# Nanobody substitutions against a Herbaspirillum WGR domain-containing protein

The target is a WGR domain-containing protein from Herbaspirillum, possibly a single domain of it. The site consists mainly of β-strands and mixes hydrophobic and polar side chains, including several arginines.

Target sequence: MKKIEFNGYLIVYLTDNLFGRWRGSFAVLKNRAEVSRGSLPLQARSAEDAESELLAAAKRCMAHPLAA

Starting nanobody (VHH) sequence: EVQLVESGGGLVQPGRSLTLSCAASGFIDDIDLVGWYRQAPGKQRELVAAIQDGEPLYADSVKGRFTISRDNAKNSIYLQMNSLRPEDTALYYCALRRFQILRGSVEVKTYWGQGTQVTVSS

Predicted structure:
Amino acid sequence: MKKIEFNGYLIVYLTDNLFGRWRGSFAVLKNRAEVSRGSLPLQARSAEDAESELLAAAKRCMAHPLAA
Amino acid sequence: EVQLVESGGGLVQPGRSLTLSCAASGFIDDIDLVGWYRQAPGKQRELVAAIQDGEPLYADSVKGRFTISRDNAKNSIYLQMNSLRPEDTALYYCALRRFQILRGSVEVKTYWGQGTQVTVSS
Repeated sequence: MKKIEFNGYLIVYLTDNLFGRWRGSFAVLKNRAEVSRGSLPLQARSAEDAESELLAAAKRCMAHPLAA
Repeated sequence: EVQLVESGGGLVQPGRSLTLSCAASGFIDDIDLVGWYRQAPGKQRELVAAIQDGEPLYADSVKGRFTISRDNAKNSIYLQMNSLRPEDTALYYCALRRFQILRGSVEVKTYWGQGTQVTVSS
């Protein structure tokens, strides 16, 4: 499990490799409250790429745009 | 906190069926992964079947023979094992992963049962 801060949000995320298929789970928090969470399959072929893909998906679920 | 109890294992002949059950107790909200693992003597524990985000997934060695299911009302996970083969002989474990947000913090914990033995032999 990993976490980062981005534009005032806390993103917590992890990835799984199930039968050679990457999947990920994330939560997005603001002011200590859940804004969004999700779980999805990932197209990546490595753990590092899977985390990058998952993090990109989590950022798309934030309530505010990146320029905000 | 969460306790898992597997049952339904036994000694059966090749080609027969068994249903494994995993009863969960305690608070089981926020489960993001459920799975059945097995460990044969001298081998590493391997994932056999899982449910993640409502989607069942299977190891190639069991596809078409095994079916994982979940009954939320009974807090139970099942593994239907059909057309059993000697190579399915193993100790079978149920696992749950809880992905929980509490008071602005995220907690991730995997719970394991003690296992139930399945032996397929003539």

The binder engages this surface through all three complementarity-determining regions (CDRs) and a framework leucine. Residues are numbered sequentially along each chain, not by an antibody scheme. All structures and binding effects described here are predictions rather than measurements. Each variant is made from, and compared with, the best design so far, called the template.

## 1. Phenylalanine 99 to leucine, isoleucine 101 to leucine

In CDR3, Phe99 lies against target Leu14, Ser25, Phe26 and Ala27, and Ile101 against target Ala27, Leu29 and Glu34. The modelled interaction gets stronger, and this variant becomes the template. Leu99 touches target Met1 and keeps a backbone hydrogen bond to Arg37, while Leu101 retains Leu29. This comparison alone cannot credit either substitution.

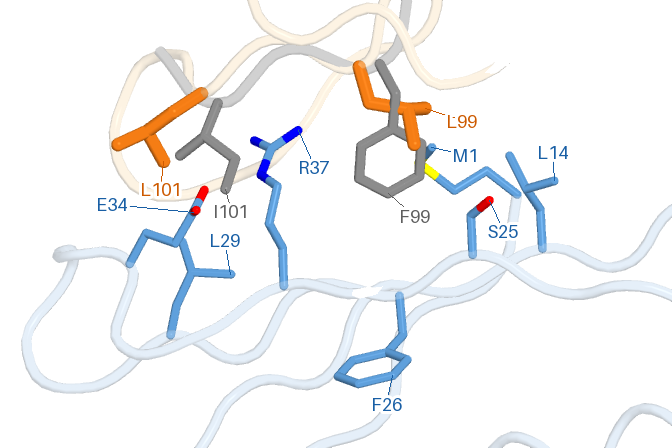
Phenylalanine 99 to leucine and isoleucine 101 to leucine (old gray, new orange), with target residues including Met1, Leu14 and Leu29 in blue. Throughout, dashed lines are the polar contacts of just the one model drawn; a bond that most other predictions lack is treated as absent in the text.

## 2. Aspartate 32 to tyrosine

Asp32 of CDR1 hydrogen-bonds to target Ser25 but sits near the similarly charged Asp16. The variant scores far below the template. Tyr32 contacts target Leu14 and Ser25, while binder Leu57, Arg97 and Arg103 lose contacts, suggesting that the ring disturbs the surrounding fit.

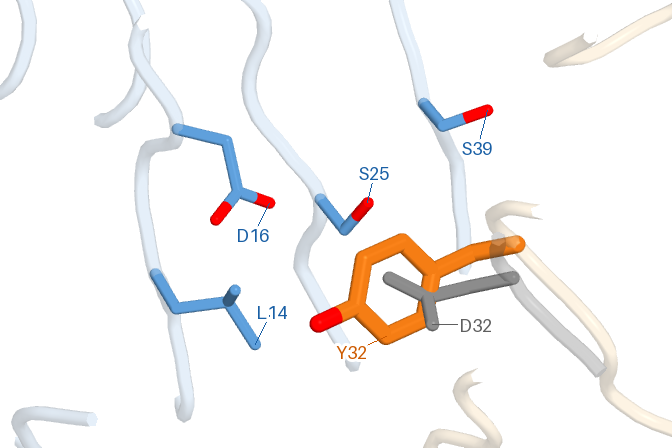
Aspartate 32 to tyrosine, with target Leu14, Asp16 and Ser25.

## 3. Leucine 57 to tyrosine, glycine 104 to alanine

Leu57 of CDR2 rests on target Leu18, Phe19 and Arg23, whereas Gly104 of CDR3 only grazes the target. The pair is predicted to be harmless but offers no gain and is not kept. Tyr57 reaches target Arg21 and hydrogen-bonds to Arg23, and Ala104 meets target Arg32. Losing the binder's Glu55 salt bridge and Arg103 backbone hydrogen bond may offset these additions.

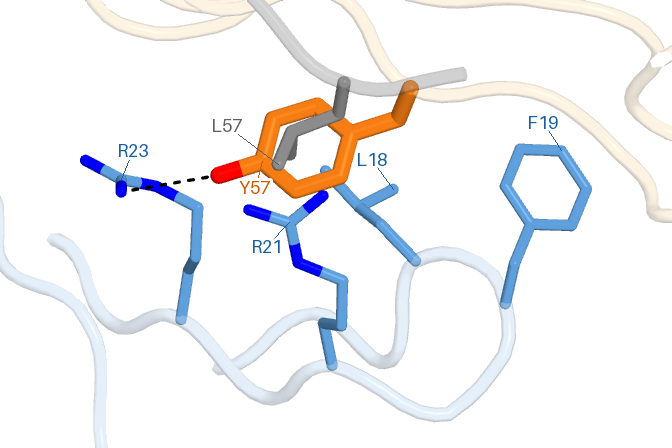
Leucine 57 to tyrosine, with target Leu18, Phe19, Arg21 and Arg23.

## 4. Aspartate 32 to phenylalanine

This substitution removes the binder carboxylate beside target Ser25 and Asp16. It is expected to reduce affinity. Phe32 lies against target Leu14 and Ser25, and binder Ser105 loses its hydrogen bond to target Lys3. Since both aromatic replacements fall behind, bulk is the likely problem.

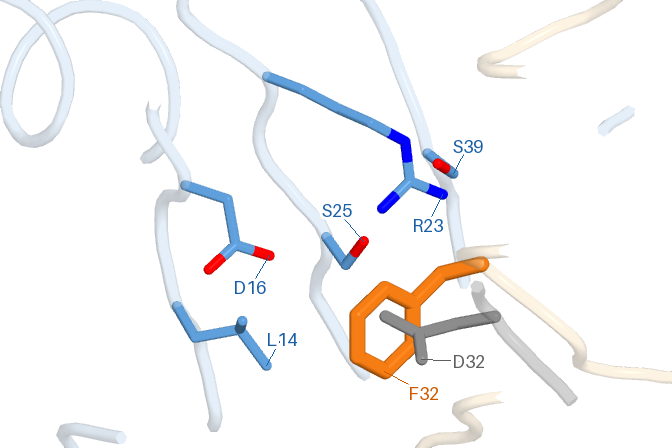
Aspartate 32 to phenylalanine, with target Leu14, Asp16 and Ser25.

## 5. Glycine 104 to leucine, glutamate 107 to methionine

In CDR3, Gly104 brushes target Leu10, Leu29 and Arg32, and Glu107 has no stable partner. The variant comes out far behind in the prediction. It cannot be placed reliably on the target, so contacts offer no explanation.

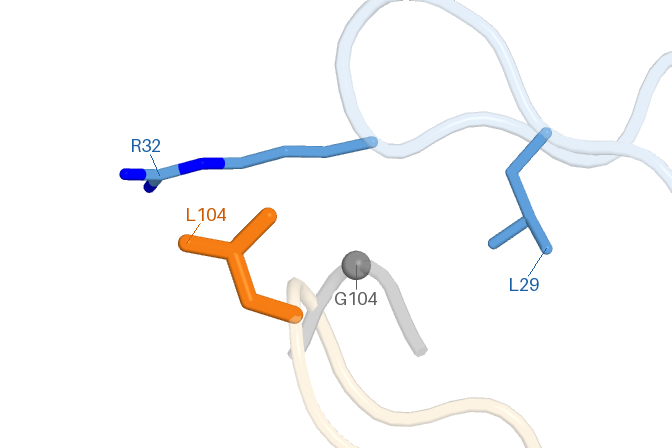
Glycine 104 to leucine, with target Leu29 and Arg32.

## 6. Leucine 99 to phenylalanine

Binder Leu99, which contacts target Met1 and Arg37, reverts to the starting residue. The modelled interaction gets weaker, even though Phe99 spreads over target Val12, Leu14, Ser25, Phe26 and Ala27. This isolates a preference for leucine that the contacts do not explain.

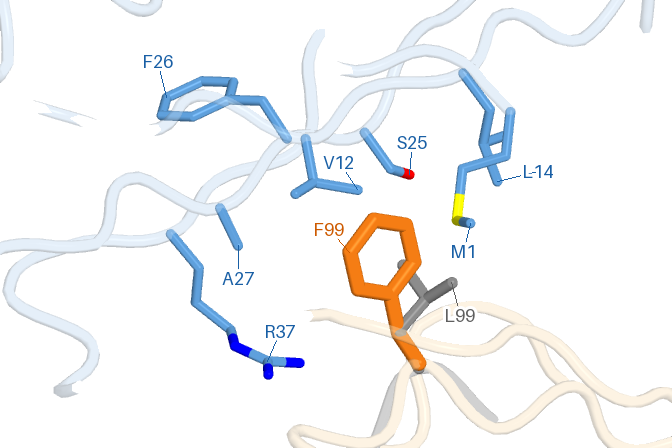
Leucine 99 to phenylalanine, with target Met1, Leu14, Phe26 and Arg37.

## 7. Tyrosine 58 to phenylalanine, glycine 104 to glutamate

Tyr58 of CDR2 only skims target Phe19, and binder Gly104 lies loosely beside target Arg32. Together the substitutions are predicted to be harmful. Phe58 remains peripheral, while Glu104 forms a salt bridge with target Arg32. That bridge may not repay the loss of binder Arg103's backbone hydrogen bond to the same residue.

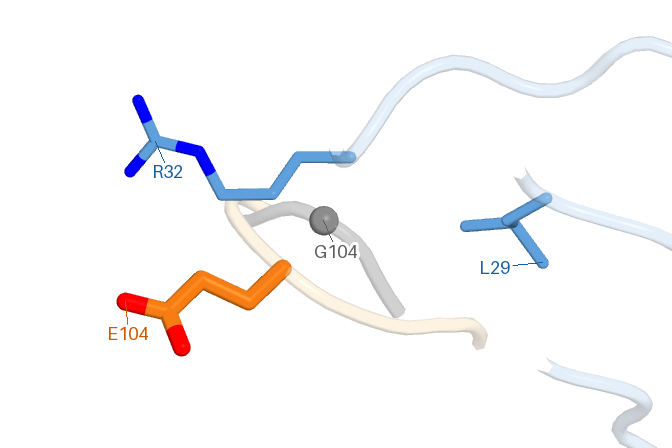
Glycine 104 to glutamate, with target Leu29 and Arg32.

## 8. Serine 105 to proline, valine 106 to leucine

In CDR3, Ser105 hydrogen-bonds to target Lys3, and Val106 contacts target Met1, Val12 and Leu29. The variant scores below the template. Pro105 makes no lasting contact, and Leu106 keeps only Val12. The missing hydroxyl, a stiffer loop or the larger side chain could each contribute.

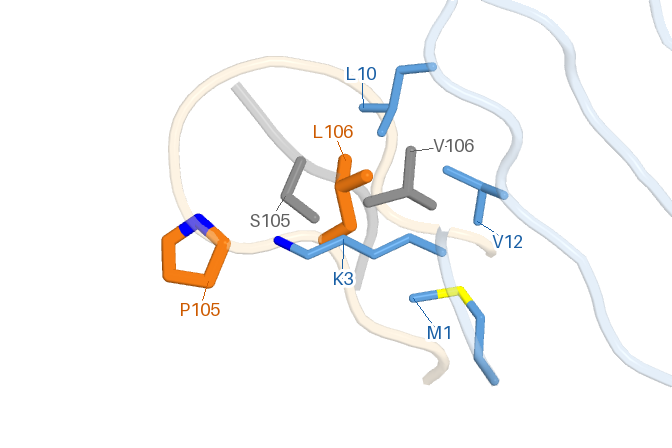
Serine 105 to proline and valine 106 to leucine, with target Met1, Lys3 and Val12 and the old binder overlaid on the new pose.

## 9. Aspartate 53 to glutamate

Asp53 of CDR2 makes marginal contact with target Arg23 and Ser39. Predicted affinity is essentially unchanged, and the template stays. The longer Glu53 settles against target Ser39, but binder Gln52 loses its hydrogen bond to target Ser25, perhaps an even trade.

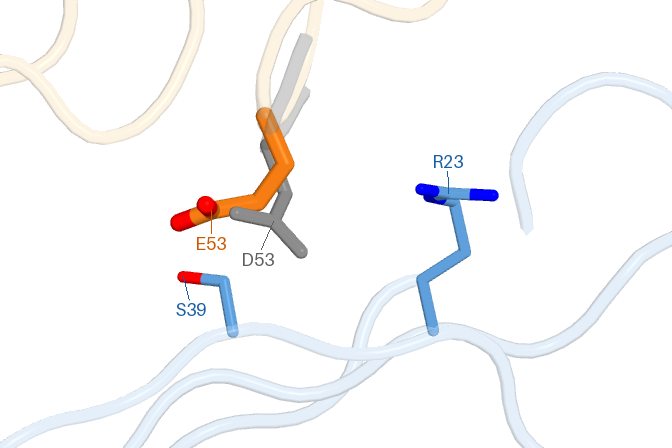
Aspartate 53 to glutamate, with target Arg23 and Ser39.

## 10. Arginine 97 to asparagine

Arg97 of CDR3 lies on target Leu14 and forms a salt bridge with Asp16. The substitution is expected to reduce affinity sharply. Asn97 keeps neither contact, which suggests that arginine's reach and positive charge matter here.

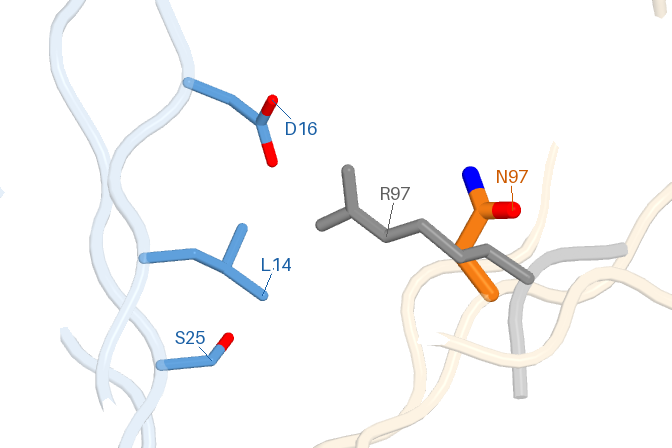
Arginine 97 to asparagine, with target Leu14, Asp16 and Ser25.

## 11. Serine 105 to phenylalanine, glutamate 107 to aspartate

Binder Ser105 hydrogen-bonds to target Lys3, while binder Glu107 lacks a consistent contact. The modelled interaction gets much weaker. Phe105 hardly reaches Lys3, Asp107 remains unpaired, and binder Gln52 and Leu99 lose hydrogen bonds. The disturbance appears to spread, although neither substitution can be singled out.

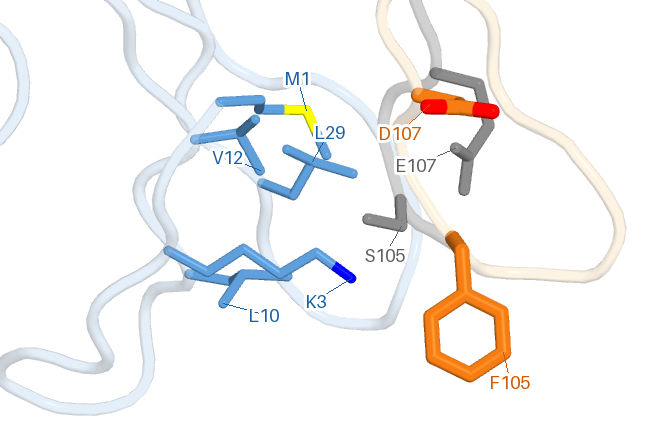
Serine 105 to phenylalanine and glutamate 107 to aspartate, with target Met1, Lys3 and Val12.

## 12. Arginine 97 to tyrosine, valine 106 to methionine

Binder Arg97 engages target Leu14 and Asp16, and binder Val106 sits against target Met1, Val12 and Leu29. This variant scores far below the template and yields no dependable binding geometry. Removing the charge that pairs with Asp16 is a plausible cause, though Met106 may contribute.

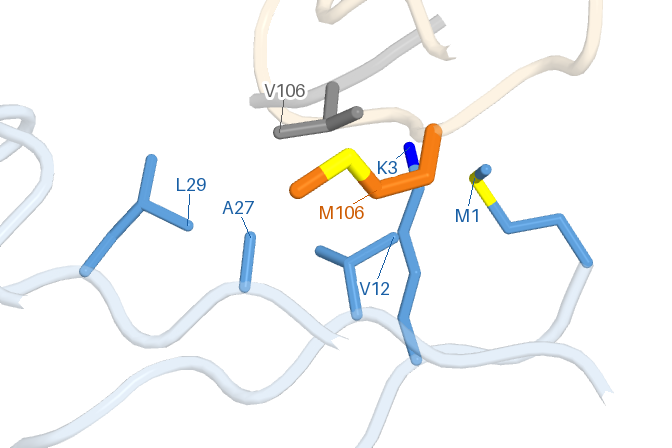
Valine 106 to methionine, overlaid on the template's pose, with target Met1, Val12 and Leu29.

## 13. Leucine 57 to tyrosine, arginine 98 to leucine

Binder Leu57 contacts target Leu18, Phe19 and Arg23, while Arg98 of CDR3 has no persistent target contact. The variant comes out ahead in the prediction and becomes the template. Tyr57 again adds target Arg21 and a hydrogen bond to Arg23. Leu98 has no stable partner, but binder Asp53 and Glu107 gain salt bridges to target Arg23 and Lys3, respectively. Shedding a positive charge may suit this arginine-rich site, although that effect is not isolated.

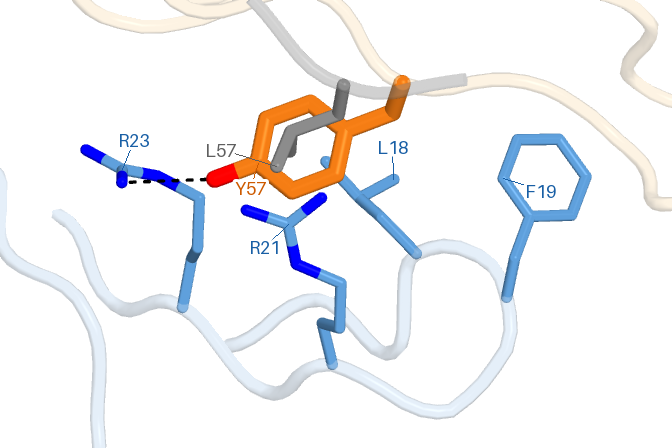
Leucine 57 to tyrosine, with target Leu18, Phe19, Arg21 and Arg23.

## 14. Aspartate 53 to glutamate

Binder Asp53 now forms a salt bridge with target Arg23. The variant scores level with the template and is not retained. Glu53 exchanges the bridge for contact with target Ser39, so either acid appears adequate.

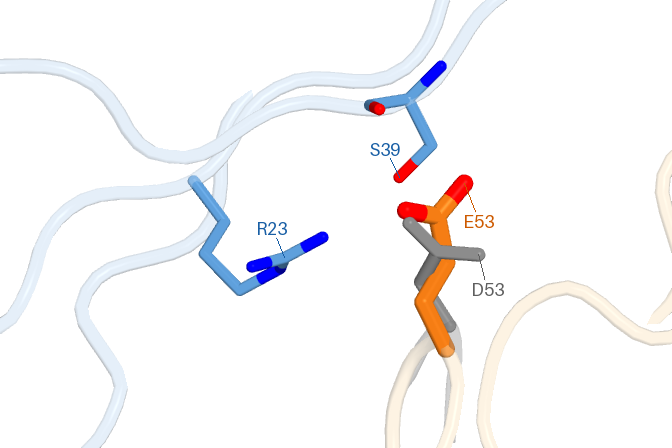
Aspartate 53 to glutamate, with target Arg23 and Ser39.

## 15. Tyrosine 57 to leucine, leucine 101 to isoleucine

Binder Tyr57 covers target Leu18, Phe19, Arg21 and Arg23, and binder Leu101 now touches target Glu34. The double reversion is predicted to be neutral, leaving the template in place. Leu57 gives up Arg21 and the Arg23 hydrogen bond, while Ile101 adds target Leu29. Either the effects cancel or both are small.

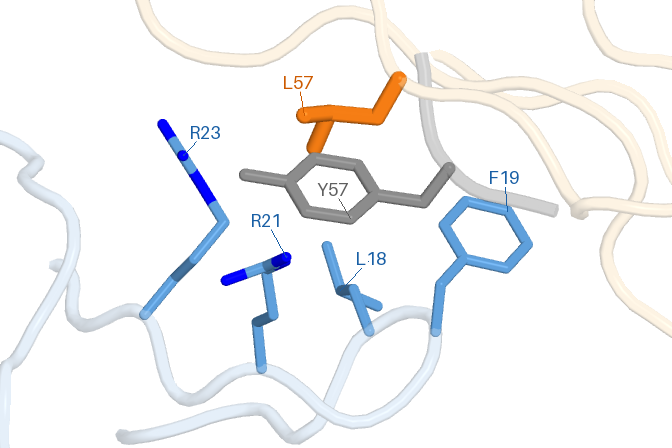
Tyrosine 57 to leucine, with target Leu18, Phe19, Arg21 and Arg23.

## 16. Aspartate 32 to alanine

Binder Asp32 still hydrogen-bonds to target Ser25 close to Asp16. The substitution is expected to enhance affinity and enters the template. Ala32 has no stable contact itself, but binder Asp29 gains a salt bridge to target Arg37, and binder Ile31 meets target Arg37 and Gly38. Alanine probably relieves charge repulsion without the bulk of a ring.

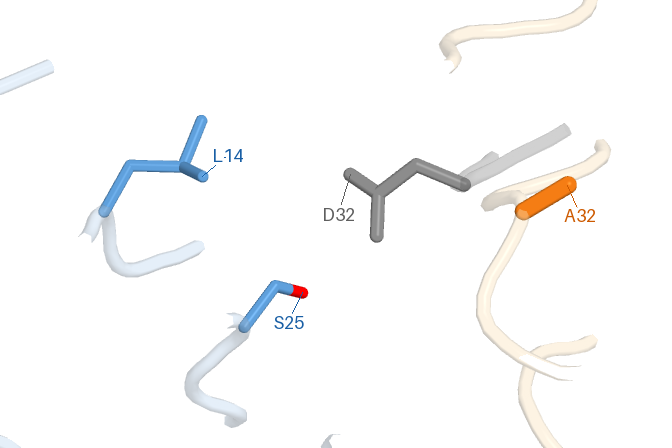
Aspartate 32 to alanine, with target Leu14 and Ser25.

## 17. Tyrosine 57 to tryptophan

Binder Tyr57 spans target Leu18, Phe19, Arg21 and Arg23, hydrogen-bonding to the last. With tryptophan, the modelled interaction gets weaker. Trp57 touches the same residues without that bond, and binder Leu33 loses contact with target Asp16. Because leucine seems acceptable without the bond, the larger ring may be the difficulty.

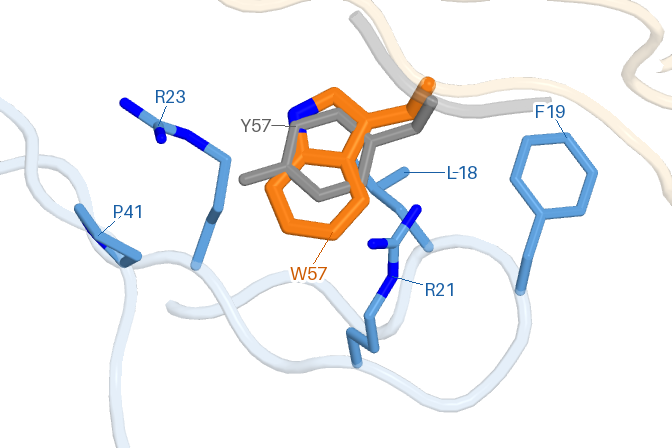
Tyrosine 57 to tryptophan, with target Leu18, Phe19, Arg21 and Arg23.

## 18. Leucine 33 to lysine, tyrosine 57 to aspartate

Leu33 of CDR1 touches target Asp16, and binder Tyr57 occupies the patch around target Phe19. The variant comes out behind in the prediction, despite salt bridges from Lys33 to target Asp16 and Asp57 to target Arg21. These may not cover the cost of stripping water from the new charges, and binder Lys63 also approaches the similarly charged Arg21.

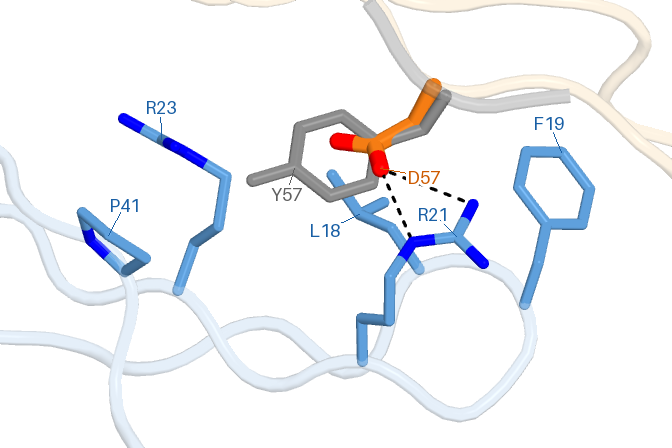
Tyrosine 57 to aspartate, with target Leu18, Phe19, Arg21 and Arg23.

## 19. Leucine 33 to valine, leucine 99 to glutamine

Binder Leu33 contacts target Asp16, while binder Leu99 now rests on target Leu14, Ser25 and Phe26, with a backbone hydrogen bond to Arg37. The pair is predicted to be very harmful. Val33 and Gln99 make only glancing contacts, suggesting that a shorter side chain, a more polar one or both loosen the packing.

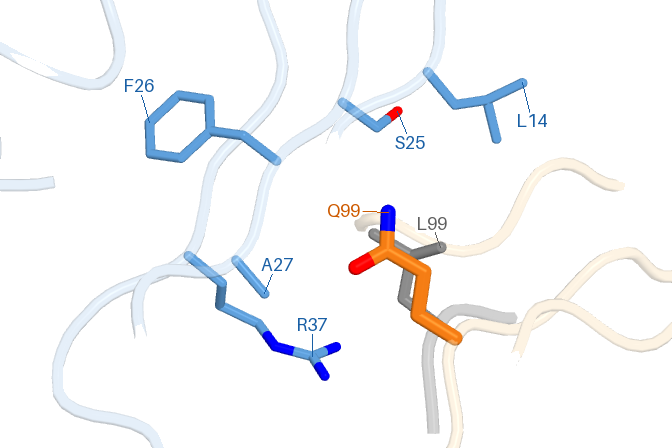
Leucine 99 to glutamine, with target Leu14, Ser25, Phe26 and Arg37.

## Final design and target preferences

Variant 16 is the best design overall, scoring far above the start with a confidently predicted interface. It carries Ala32, Tyr57, Leu98, Leu99 and Leu101.

Final sequence: EVQLVESGGGLVQPGRSLTLSCAASGFIDDIALVGWYRQAPGKQRELVAAIQDGEPYYADSVKGRFTISRDNAKNSIYLQMNSLRPEDTALYYCALRLLQLLRGSVEVKTYWGQGTQVTVSS

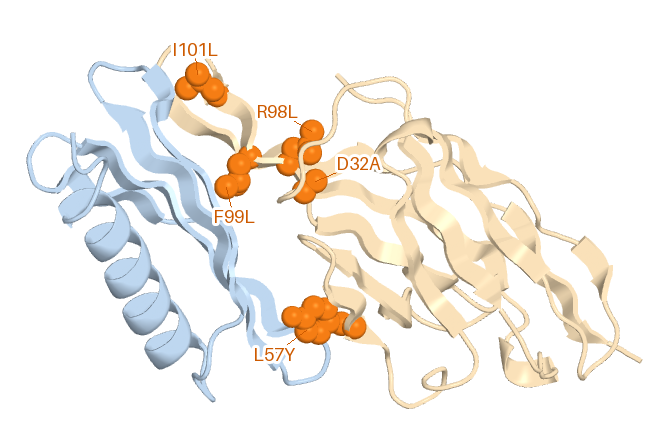
The final complex, with the target pale blue, the binder pale orange and side chains that differ from the start as orange spheres.

In CDR3, the predictions favor arginine at 97 to pair with target Asp16, and leucine at 99 against target Leu14, Ser25 and Phe26. They also support keeping Ser105 for target Lys3 and the compact Val106 for target Val12 and Leu29, although that evidence comes only from paired substitutions.

In CDR1, they favor a small, uncharged residue at 32, with neighboring Asp29 and Ile31 engaging target Arg37. In CDR2, tyrosine or leucine at 57 suits target Leu18 and Phe19, and position 53 accepts either acid. Removing the positive charge at binder position 98 may also help.

The predictions disfavor aromatic rings at binder positions 32 and 99, tryptophan at 57 and loss of Arg97. Added contacts or salt bridges alone are a poor guide to predicted affinity at this site.